The surface that the binder covered, on a DinB-like domain-containing protein from Deinococcus, ran from a loop and its flanking strands, across exposed aromatic and charged helical side chains, to a neighbouring loop. The binder was a helical miniprotein of 74 residues. All structures and outcomes described here were predicted by computation, and none was measured.

Target sequence: MNEVLKEFQETLESAHQKLYAMPAALTDAPWAQGKWTRKQVLGHLIDSASTNHQRFVRGQLADHAVIPGYHPDAWVEVQKYQELPWLTILNLWYAYNQHLLGIASKIPAEKYGNVIQIAGETFEAPLQWWVTDYVRHLRHHLGQIFSGLDSDDTTSG

Starting binder: MTEDDRIFEEILDKAEEMLDNGESANTVKRFIRYYGEEHNNESLLAVAKAYDEAYGDDDEEILREILEKFRAAR

Structure prediction before any mutation:
């Protein structure tokens, strides 16, 4: 768990710098042909944060927590992230994830084994696994946002 | 058949059952990844990775195509 939390923290700090420096034209553009725009991907990461906020908190409060899932495409569509300023999306994403990092860092070790299940579905896993899966998903979508971009942070402002 | 091959087939059978019962593709992908990790089964982890890379977001058709492809490759 300590390695996952370190990865979470480092991911947030590195990505925040790159997202803040991103040219406006790229934020409005799809990350690849036929895909979400970067605003939509980052908005989806807010939705993932919101869902996992429930898992991180409720997973500490019961031995077995059953928590609603969500519909990523429908959620992005309804919230109209494409119409928001980039910095509105970025600031919420960053602040929410700083809060999630704080929550995750304070989970008592005896709570890691508490089971979380998505309502109406059979899959269940320990809270520890869901924290790990959250960081994996976060990094996956950040990879999409930065795909095809020069990863040196230095020159394009 | 190796133990890893047996586990792979069992988990894919269960995954298809979960899809047939109406569970979301994202949940079935999590199930596959979870048991891939629990058994250190590289074939199961590759299935989960392939779904992610196909840009499937809760897409049952994409997940079933990936399951079929990986099963046929064995």

## Step 1: Thr27 and Glu37

The binder received tyrosine in place of Thr27 and tryptophan in place of Glu37, both on its second helix. Thr27 had hydrogen-bonded to target Glu121, while Glu37 had bonded to target Trp129 and formed a salt bridge with Arg136. The pair was predicted to underperform the starting design. The binder shifted, the bridge from position 37 vanished, and binder Glu23 lost its hydrogen bonds to target Thr122, suggesting that the rings were too bulky.

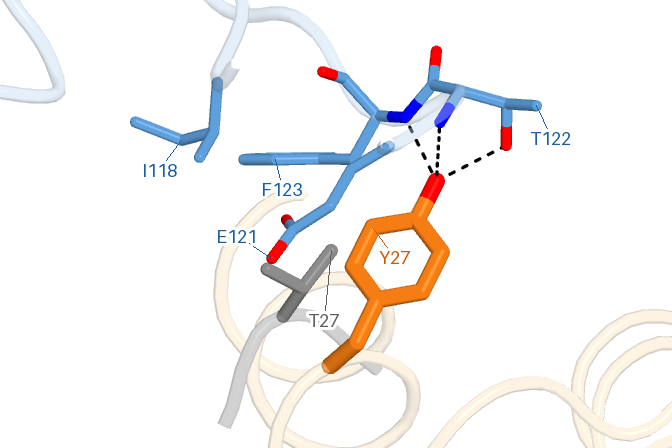
Tyrosine in place of Thr27 near target Glu121, Thr122 and Phe123, with the old side chain gray, the new one orange and target residues blue. Here and below, any dashes link polar atoms that lie close in one sampled model; a bond that most other predictions lack is treated as absent in the text.

## Step 2: Glu37 and Asp57

Aspartate went in place of Glu37, and histidine in place of Asp57, a loop residue resting on target Pro72. The modelled association was favored over the starting design, making this the best design so far. Asp37 kept glutamate's bonds and also packed on target Trp129, while His57 lay against target Trp36. Either new contact may have helped.

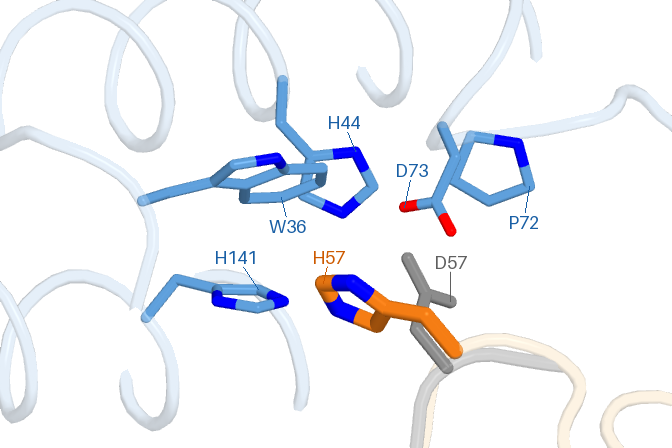
Histidine in place of Asp57, with target Trp36, His44, Pro72, Asp73 and His141.

## Step 3: Tyr55

Histidine was tried in place of binder Tyr55, which now only grazed target Lys35 and Asp73. Predicted affinity stayed about the same, and tyrosine was retained. Histidine made no lasting contact, so the original ring had probably contributed little.

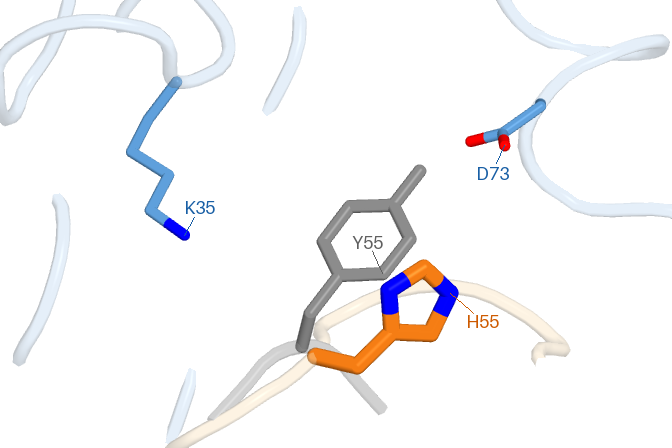
Histidine in place of Tyr55, with target Lys35 and Asp73.

## Step 4: Glu23

Lysine went in place of Glu23, a binder loop residue that packed on target Glu121 and Thr122 and hydrogen-bonded to Thr122's side chain and backbone. The swap was predicted to fall far short of the best design so far. Lysine bonded only to the backbone of target Gly120. Although it removed a like-charge pairing with Glu121, the lost hold on Thr122 apparently mattered more.

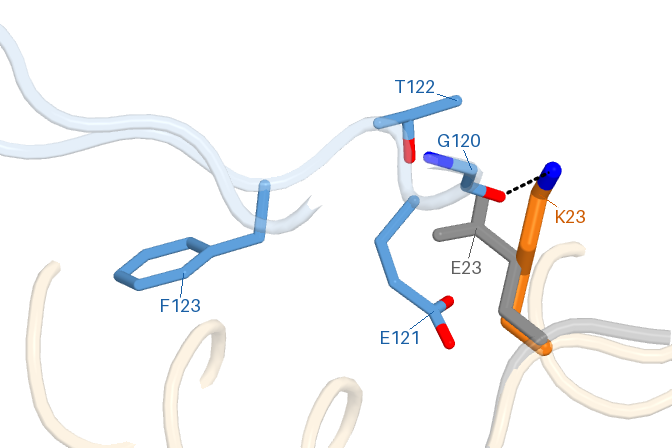
Lysine in place of Glu23, with target Gly120 through Phe123.

## Step 5: Met18 and Glu23

Threonine was put in place of both Glu23 and Met18, a first-helix residue that brushed target Thr122. The computed association was strongly disfavored. Thr23 scarcely reached target Glu121, and binder Ser24 lost its backbone bond to that residue. Loosening of this loop was the likely cause, though Thr18 may have contributed.

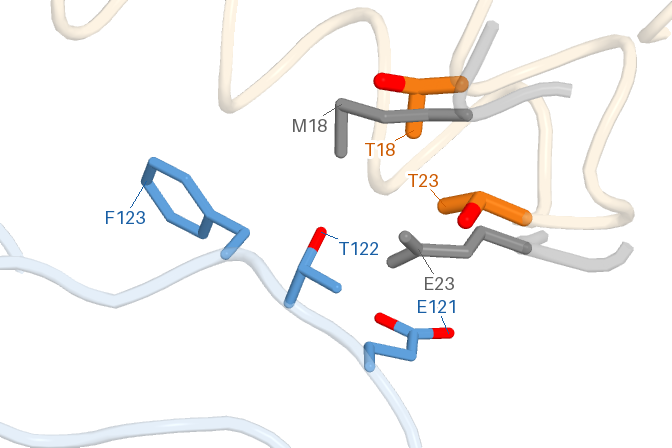
Threonines in place of Glu23 and Met18, with target Glu121, Thr122 and Phe123.

## Step 6: Phe31, Asp37 and Asp52

The binder took leucine in place of Phe31, proline in place of Asp37 and phenylalanine in place of Asp52. The old residues had, respectively, packed on target Phe123, held Trp129 and Arg136, and skimmed His140. Predicted affinity went down sharply. Leu31 still met Phe123 and Phe52 leaned on Arg136 and His140, but Pro37 lost contact. Proline lacks the carboxylate and can disrupt a helix, making it a plausible culprit.

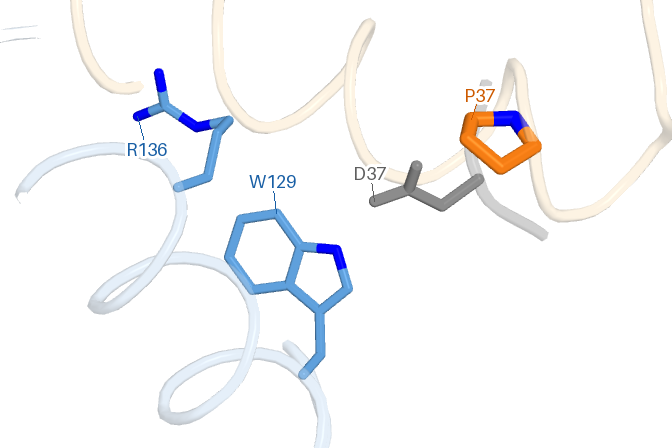
Proline in place of Asp37, with target Trp129 and Arg136.

## Step 7: Glu23

Aspartate went in place of Glu23, the binder's link to target Thr122. It was predicted to underperform the best design so far. Aspartate kept the bond to the threonine side chain but lost the backbone bond and the packing on that residue. With charge unchanged, the missing methylene pointed to reach as the problem.

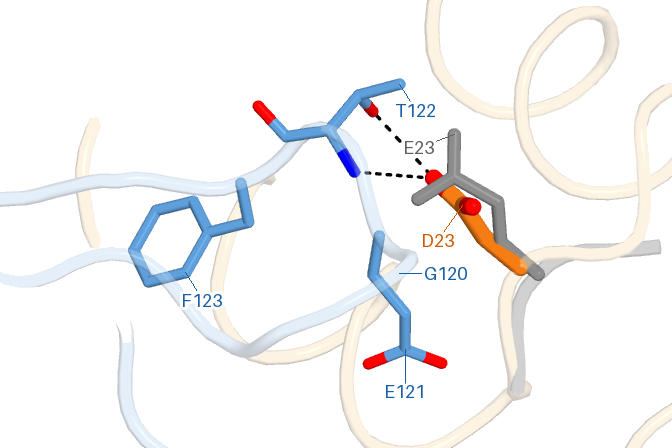
Aspartate in place of Glu23, with target Gly120 through Phe123.

## Step 8: Arg30, Phe31 and Asp37

This step put phenylalanine in place of Arg30, valine in place of Phe31 and glutamine in place of Asp37. Arg30 had lain across target Phe123, Trp129 and Trp130, beside the binder's other contacts with those first two rings. The modelled association was disfavored. Phe30 added target Ile118 and Val31 still touched Phe123, but neutral Gln37 lost the bridge to target Arg136. Extra hydrophobic contact seemingly could not offset the losses.

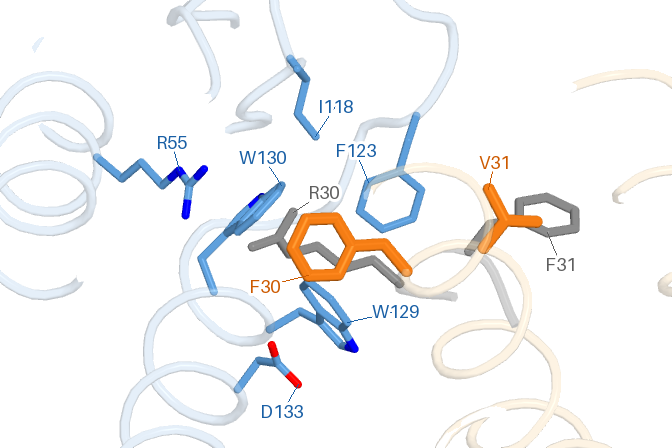
Phenylalanine in place of Arg30 and valine in place of Phe31, with target residues including Phe123, Trp129 and Trp130.

## Step 9: Thr27

Arginine was tried in place of Thr27, which nestled against target Ile118, Glu121 and Phe123 and hydrogen-bonded to Glu121. Predicted affinity dropped steeply. Arginine touched only Glu121, without forming a salt bridge, and binder Glu23 lost its bond to target Thr122's backbone. As with tyrosine, the site appeared too tight for a large residue.

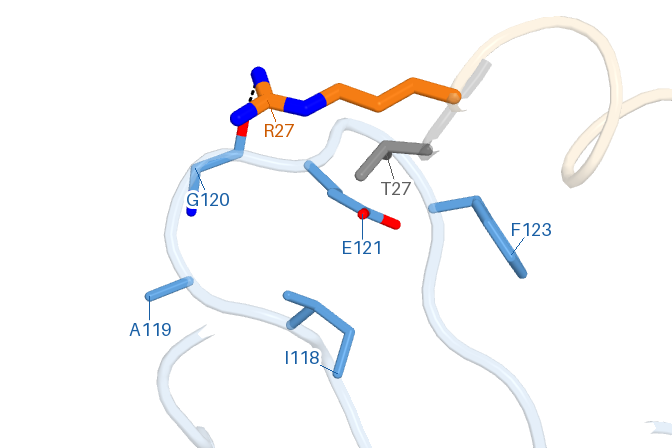
Arginine in place of Thr27, with target Ile118 through Glu121 and Phe123.

## Step 10: Met18, Glu23 and Asp52

Serine went in place of Met18, histidine in place of Glu23 and threonine in place of Asp52. Glu23 had gripped target Thr122, whereas the others had only brushed Thr122 and His140, respectively. The set was predicted to trail the best design so far by a wide margin. Ser18 lost contact and Thr52 packed on His140. His23 rested on Thr122 without bonding, and binder Ser24 lost its bonds to target Glu121, again implicating this loop.

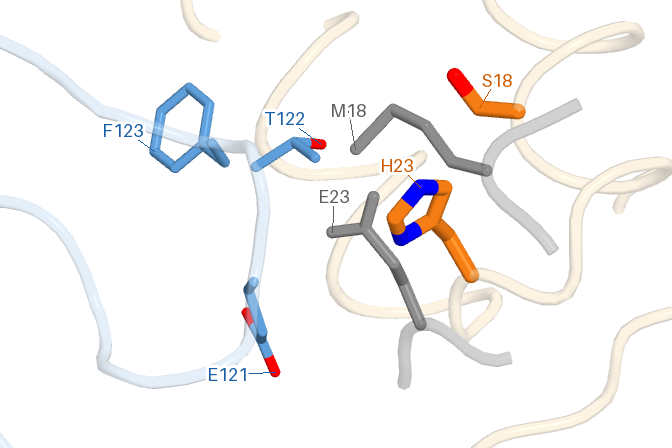
Histidine in place of Glu23 and serine in place of Met18, with target Glu121, Thr122 and Phe123.

## Step 11: Arg30

Lysine went in place of Arg30, which covered target Phe123, Trp129 and Trp130 close to the like-charged target Arg55. The computed association was favored, giving a new best design so far. Lysine kept that packing and restored a salt bridge to target Asp133, which arginine had made in the starting design but since lost. Its slimmer tip probably suited the acid beside the rings.

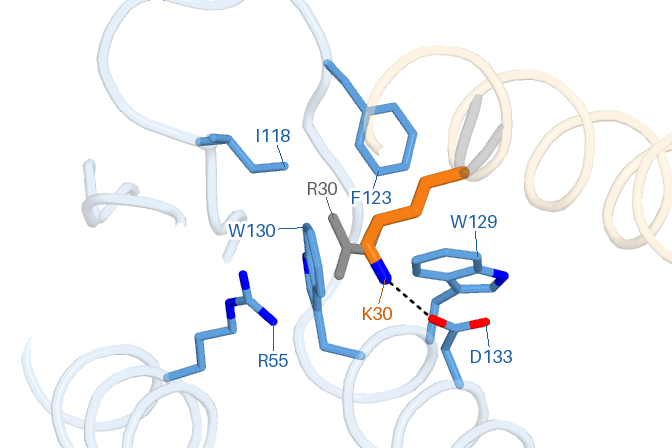
Lysine in place of Arg30, with target Arg55, Ile118, Phe123, Trp129, Trp130 and Asp133.

## Step 12: Phe31 and Asp52

The binder received histidine in place of Phe31, which lay on target Phe123, and asparagine in place of Asp52, at the edge of target His140. Predicted affinity went down. The contacts were essentially unchanged and offered no explanation, though a more polar ring may have partnered Phe123 less well.

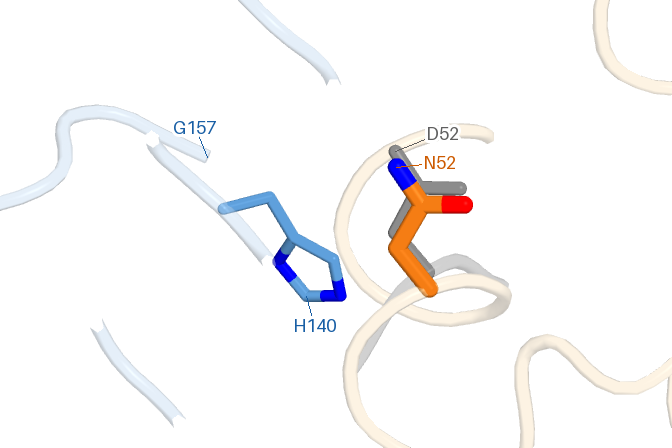
Asparagine in place of Asp52, with target His140 and Gly157.

## Step 13: Lys30, Arg33 and Asp37

Tyrosine went in place of Lys30, leucine in place of Arg33 and lysine in place of Asp37. Lys30 had paired with target Asp133, and the other two had met target Trp129 and Arg136. The set was predicted to underperform the best design so far severely. Tyr30 and Leu33 still packed, but the salt bridges from positions 30 and 37 disappeared, and binder Phe31 left target Phe123. Placing a positive charge beside Arg136 probably compounded the loss.

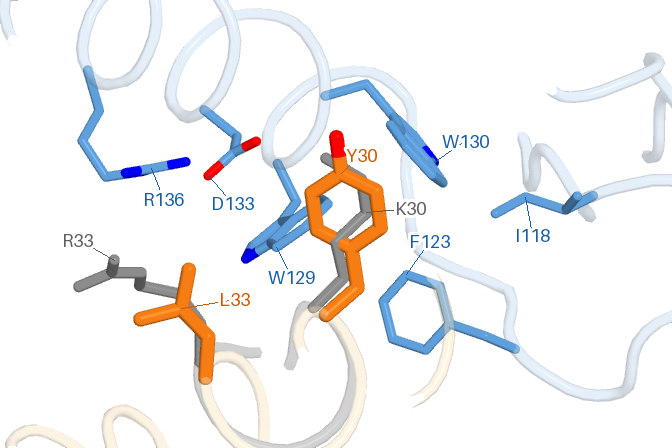
Tyrosine in place of Lys30 and leucine in place of Arg33, with target residues including Trp129, Asp133 and Arg136.

## Step 14: Arg33, Tyr55 and Gly56

The swaps were lysine in place of Arg33, leucine in place of Tyr55 and aspartate in place of Gly56. Arg33 had packed on target Trp129 and Arg136, while the loop pair had lightly touched target Pro72, Lys35 and Asp73. The modelled association was disfavored. Leu55 lost contact, yet Lys33 gained a bridge to target Asp133 and Asp56 bonded to target Trp36's backbone. These contacts did not explain the decline; losing glycine may have strained the loop.

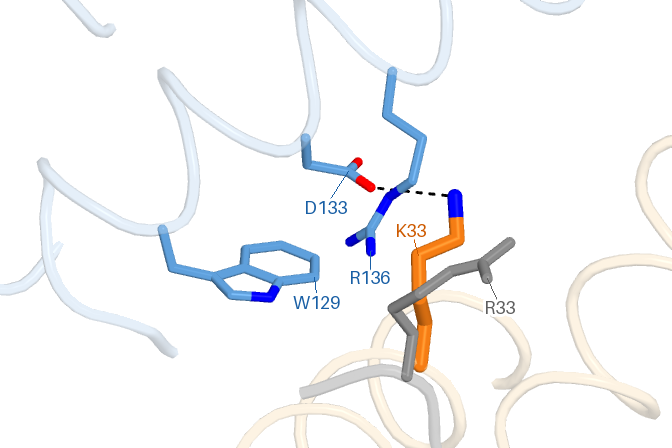
Lysine in place of Arg33, with target Trp129, Asp133 and Arg136.

## Step 15: Ser24, Tyr55 and Ile62

Alanine went in place of Ser24, aspartate in place of Tyr55 and valine in place of Ile62. Ser24 had bonded to target Glu121 through side chain and backbone, Tyr55 had grazed target Pro72, and Ile62 had lain outside the interface. Predicted affinity went up, and all three swaps entered the best design so far. Ala24 kept the backbone bond, and Val62 remained out of contact. Asp55 packed on target Trp31, formed a salt bridge with Lys35 and bonded to Gln144, making it the likeliest contributor, although it was not tested alone.

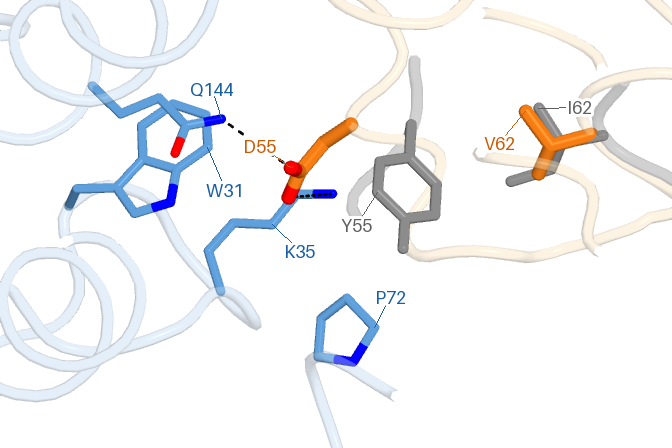
Aspartate in place of Tyr55 and valine in place of Ile62, with target Trp31, Lys35, Pro72 and Gln144.

## Step 16: Phe31, Asp55 and Val62

The binder took lysine in place of Phe31, tryptophan in place of Asp55 and isoleucine in place of Val62. Phe31 had touched target Phe123, Asp55 had held target Lys35 and Gln144, and Val62 had made no contact. The set was predicted to underperform the best design so far. Lys31 still met Phe123, while Trp55 packed on target Trp36, His141 and Gln144. That packing may have been a poor exchange for aspartate's polar bonds.

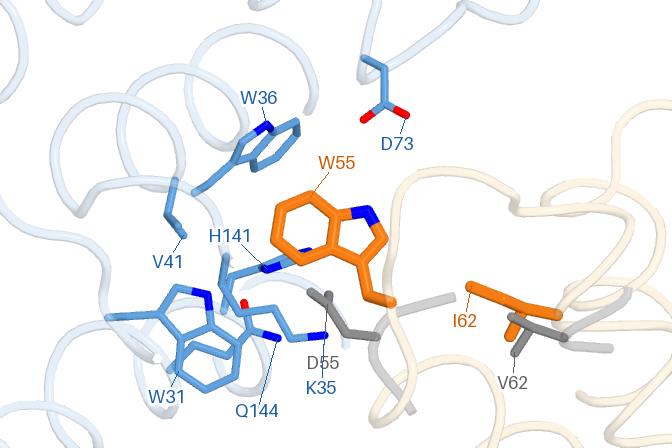
Tryptophan in place of Asp55 and isoleucine in place of Val62, with target residues including Lys35, Trp36, His141 and Gln144.

## Step 17: Glu10 and Asp52

Lysine went in place of Glu10, away from the interface, and methionine in place of Asp52, which now packed and hydrogen-bonded against target His140. The computed association was on par with the best design so far, which stood. Lys10 made no contact and Met52 preserved both interactions, plausibly because the bond came from the binder's backbone.

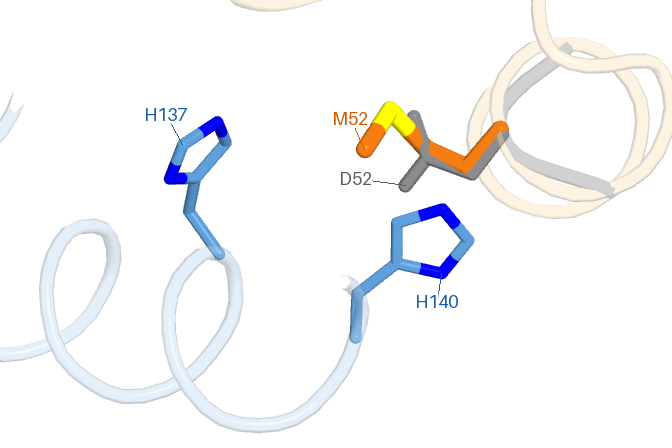
Methionine in place of Asp52, with target His137 and His140.

## Step 18: Phe31

Methionine was tried in place of binder Phe31, against target Phe123. Predicted affinity stayed about level, and phenylalanine was kept. Methionine packed on the same ring, suggesting that a sizeable nonpolar group sufficed.

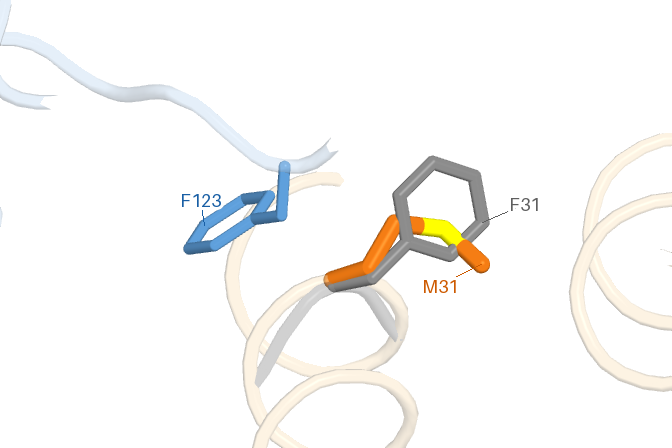
Methionine in place of Phe31, with target Phe123.

## The resulting design

The best design overall came from step 15 and carried Ala24, Lys30, Asp37, Asp55, His57 and Val62. It was predicted to be far better than the start, with a confidently modelled interface.

Final binder: MTEDDRIFEEILDKAEEMLDNGEAANTVKKFIRYYGDEHNNESLLAVAKAYDEADGHDDEEVLREILEKFRAAR

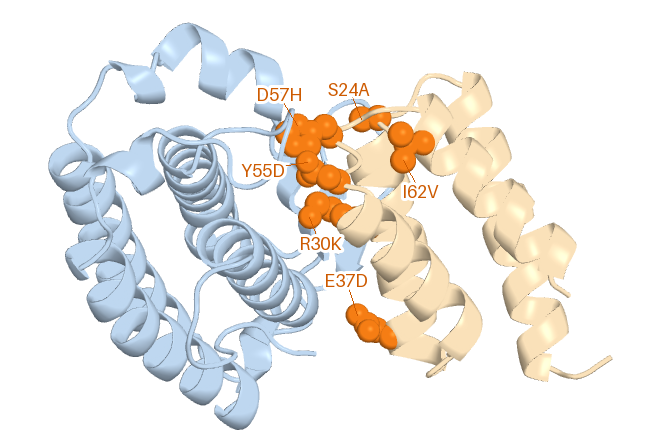
The final complex, with the target pale blue, the binder pale orange and side chains differing from the start as orange spheres.

At the target's Glu121 and Thr122, the predictions favored glutamate at binder position 23, a backbone bond from position 24 and compact threonine at 27. Over the aromatic patch around target Phe123 and Trp129, they favored lysine at 30, reaching to Asp133, and a large nonpolar residue at 31, with Arg33 and Tyr34 packing alongside. The best designs set aspartate at 37 against target Arg136, aspartate at 55 against Lys35 and Gln144, and histidine at 57 against Trp36, although these arrived in combined swaps. Position 52 tolerated methionine. The predictions argued against replacing Glu23, enlarging Thr27, or giving up the salt bridges for more hydrophobic bulk.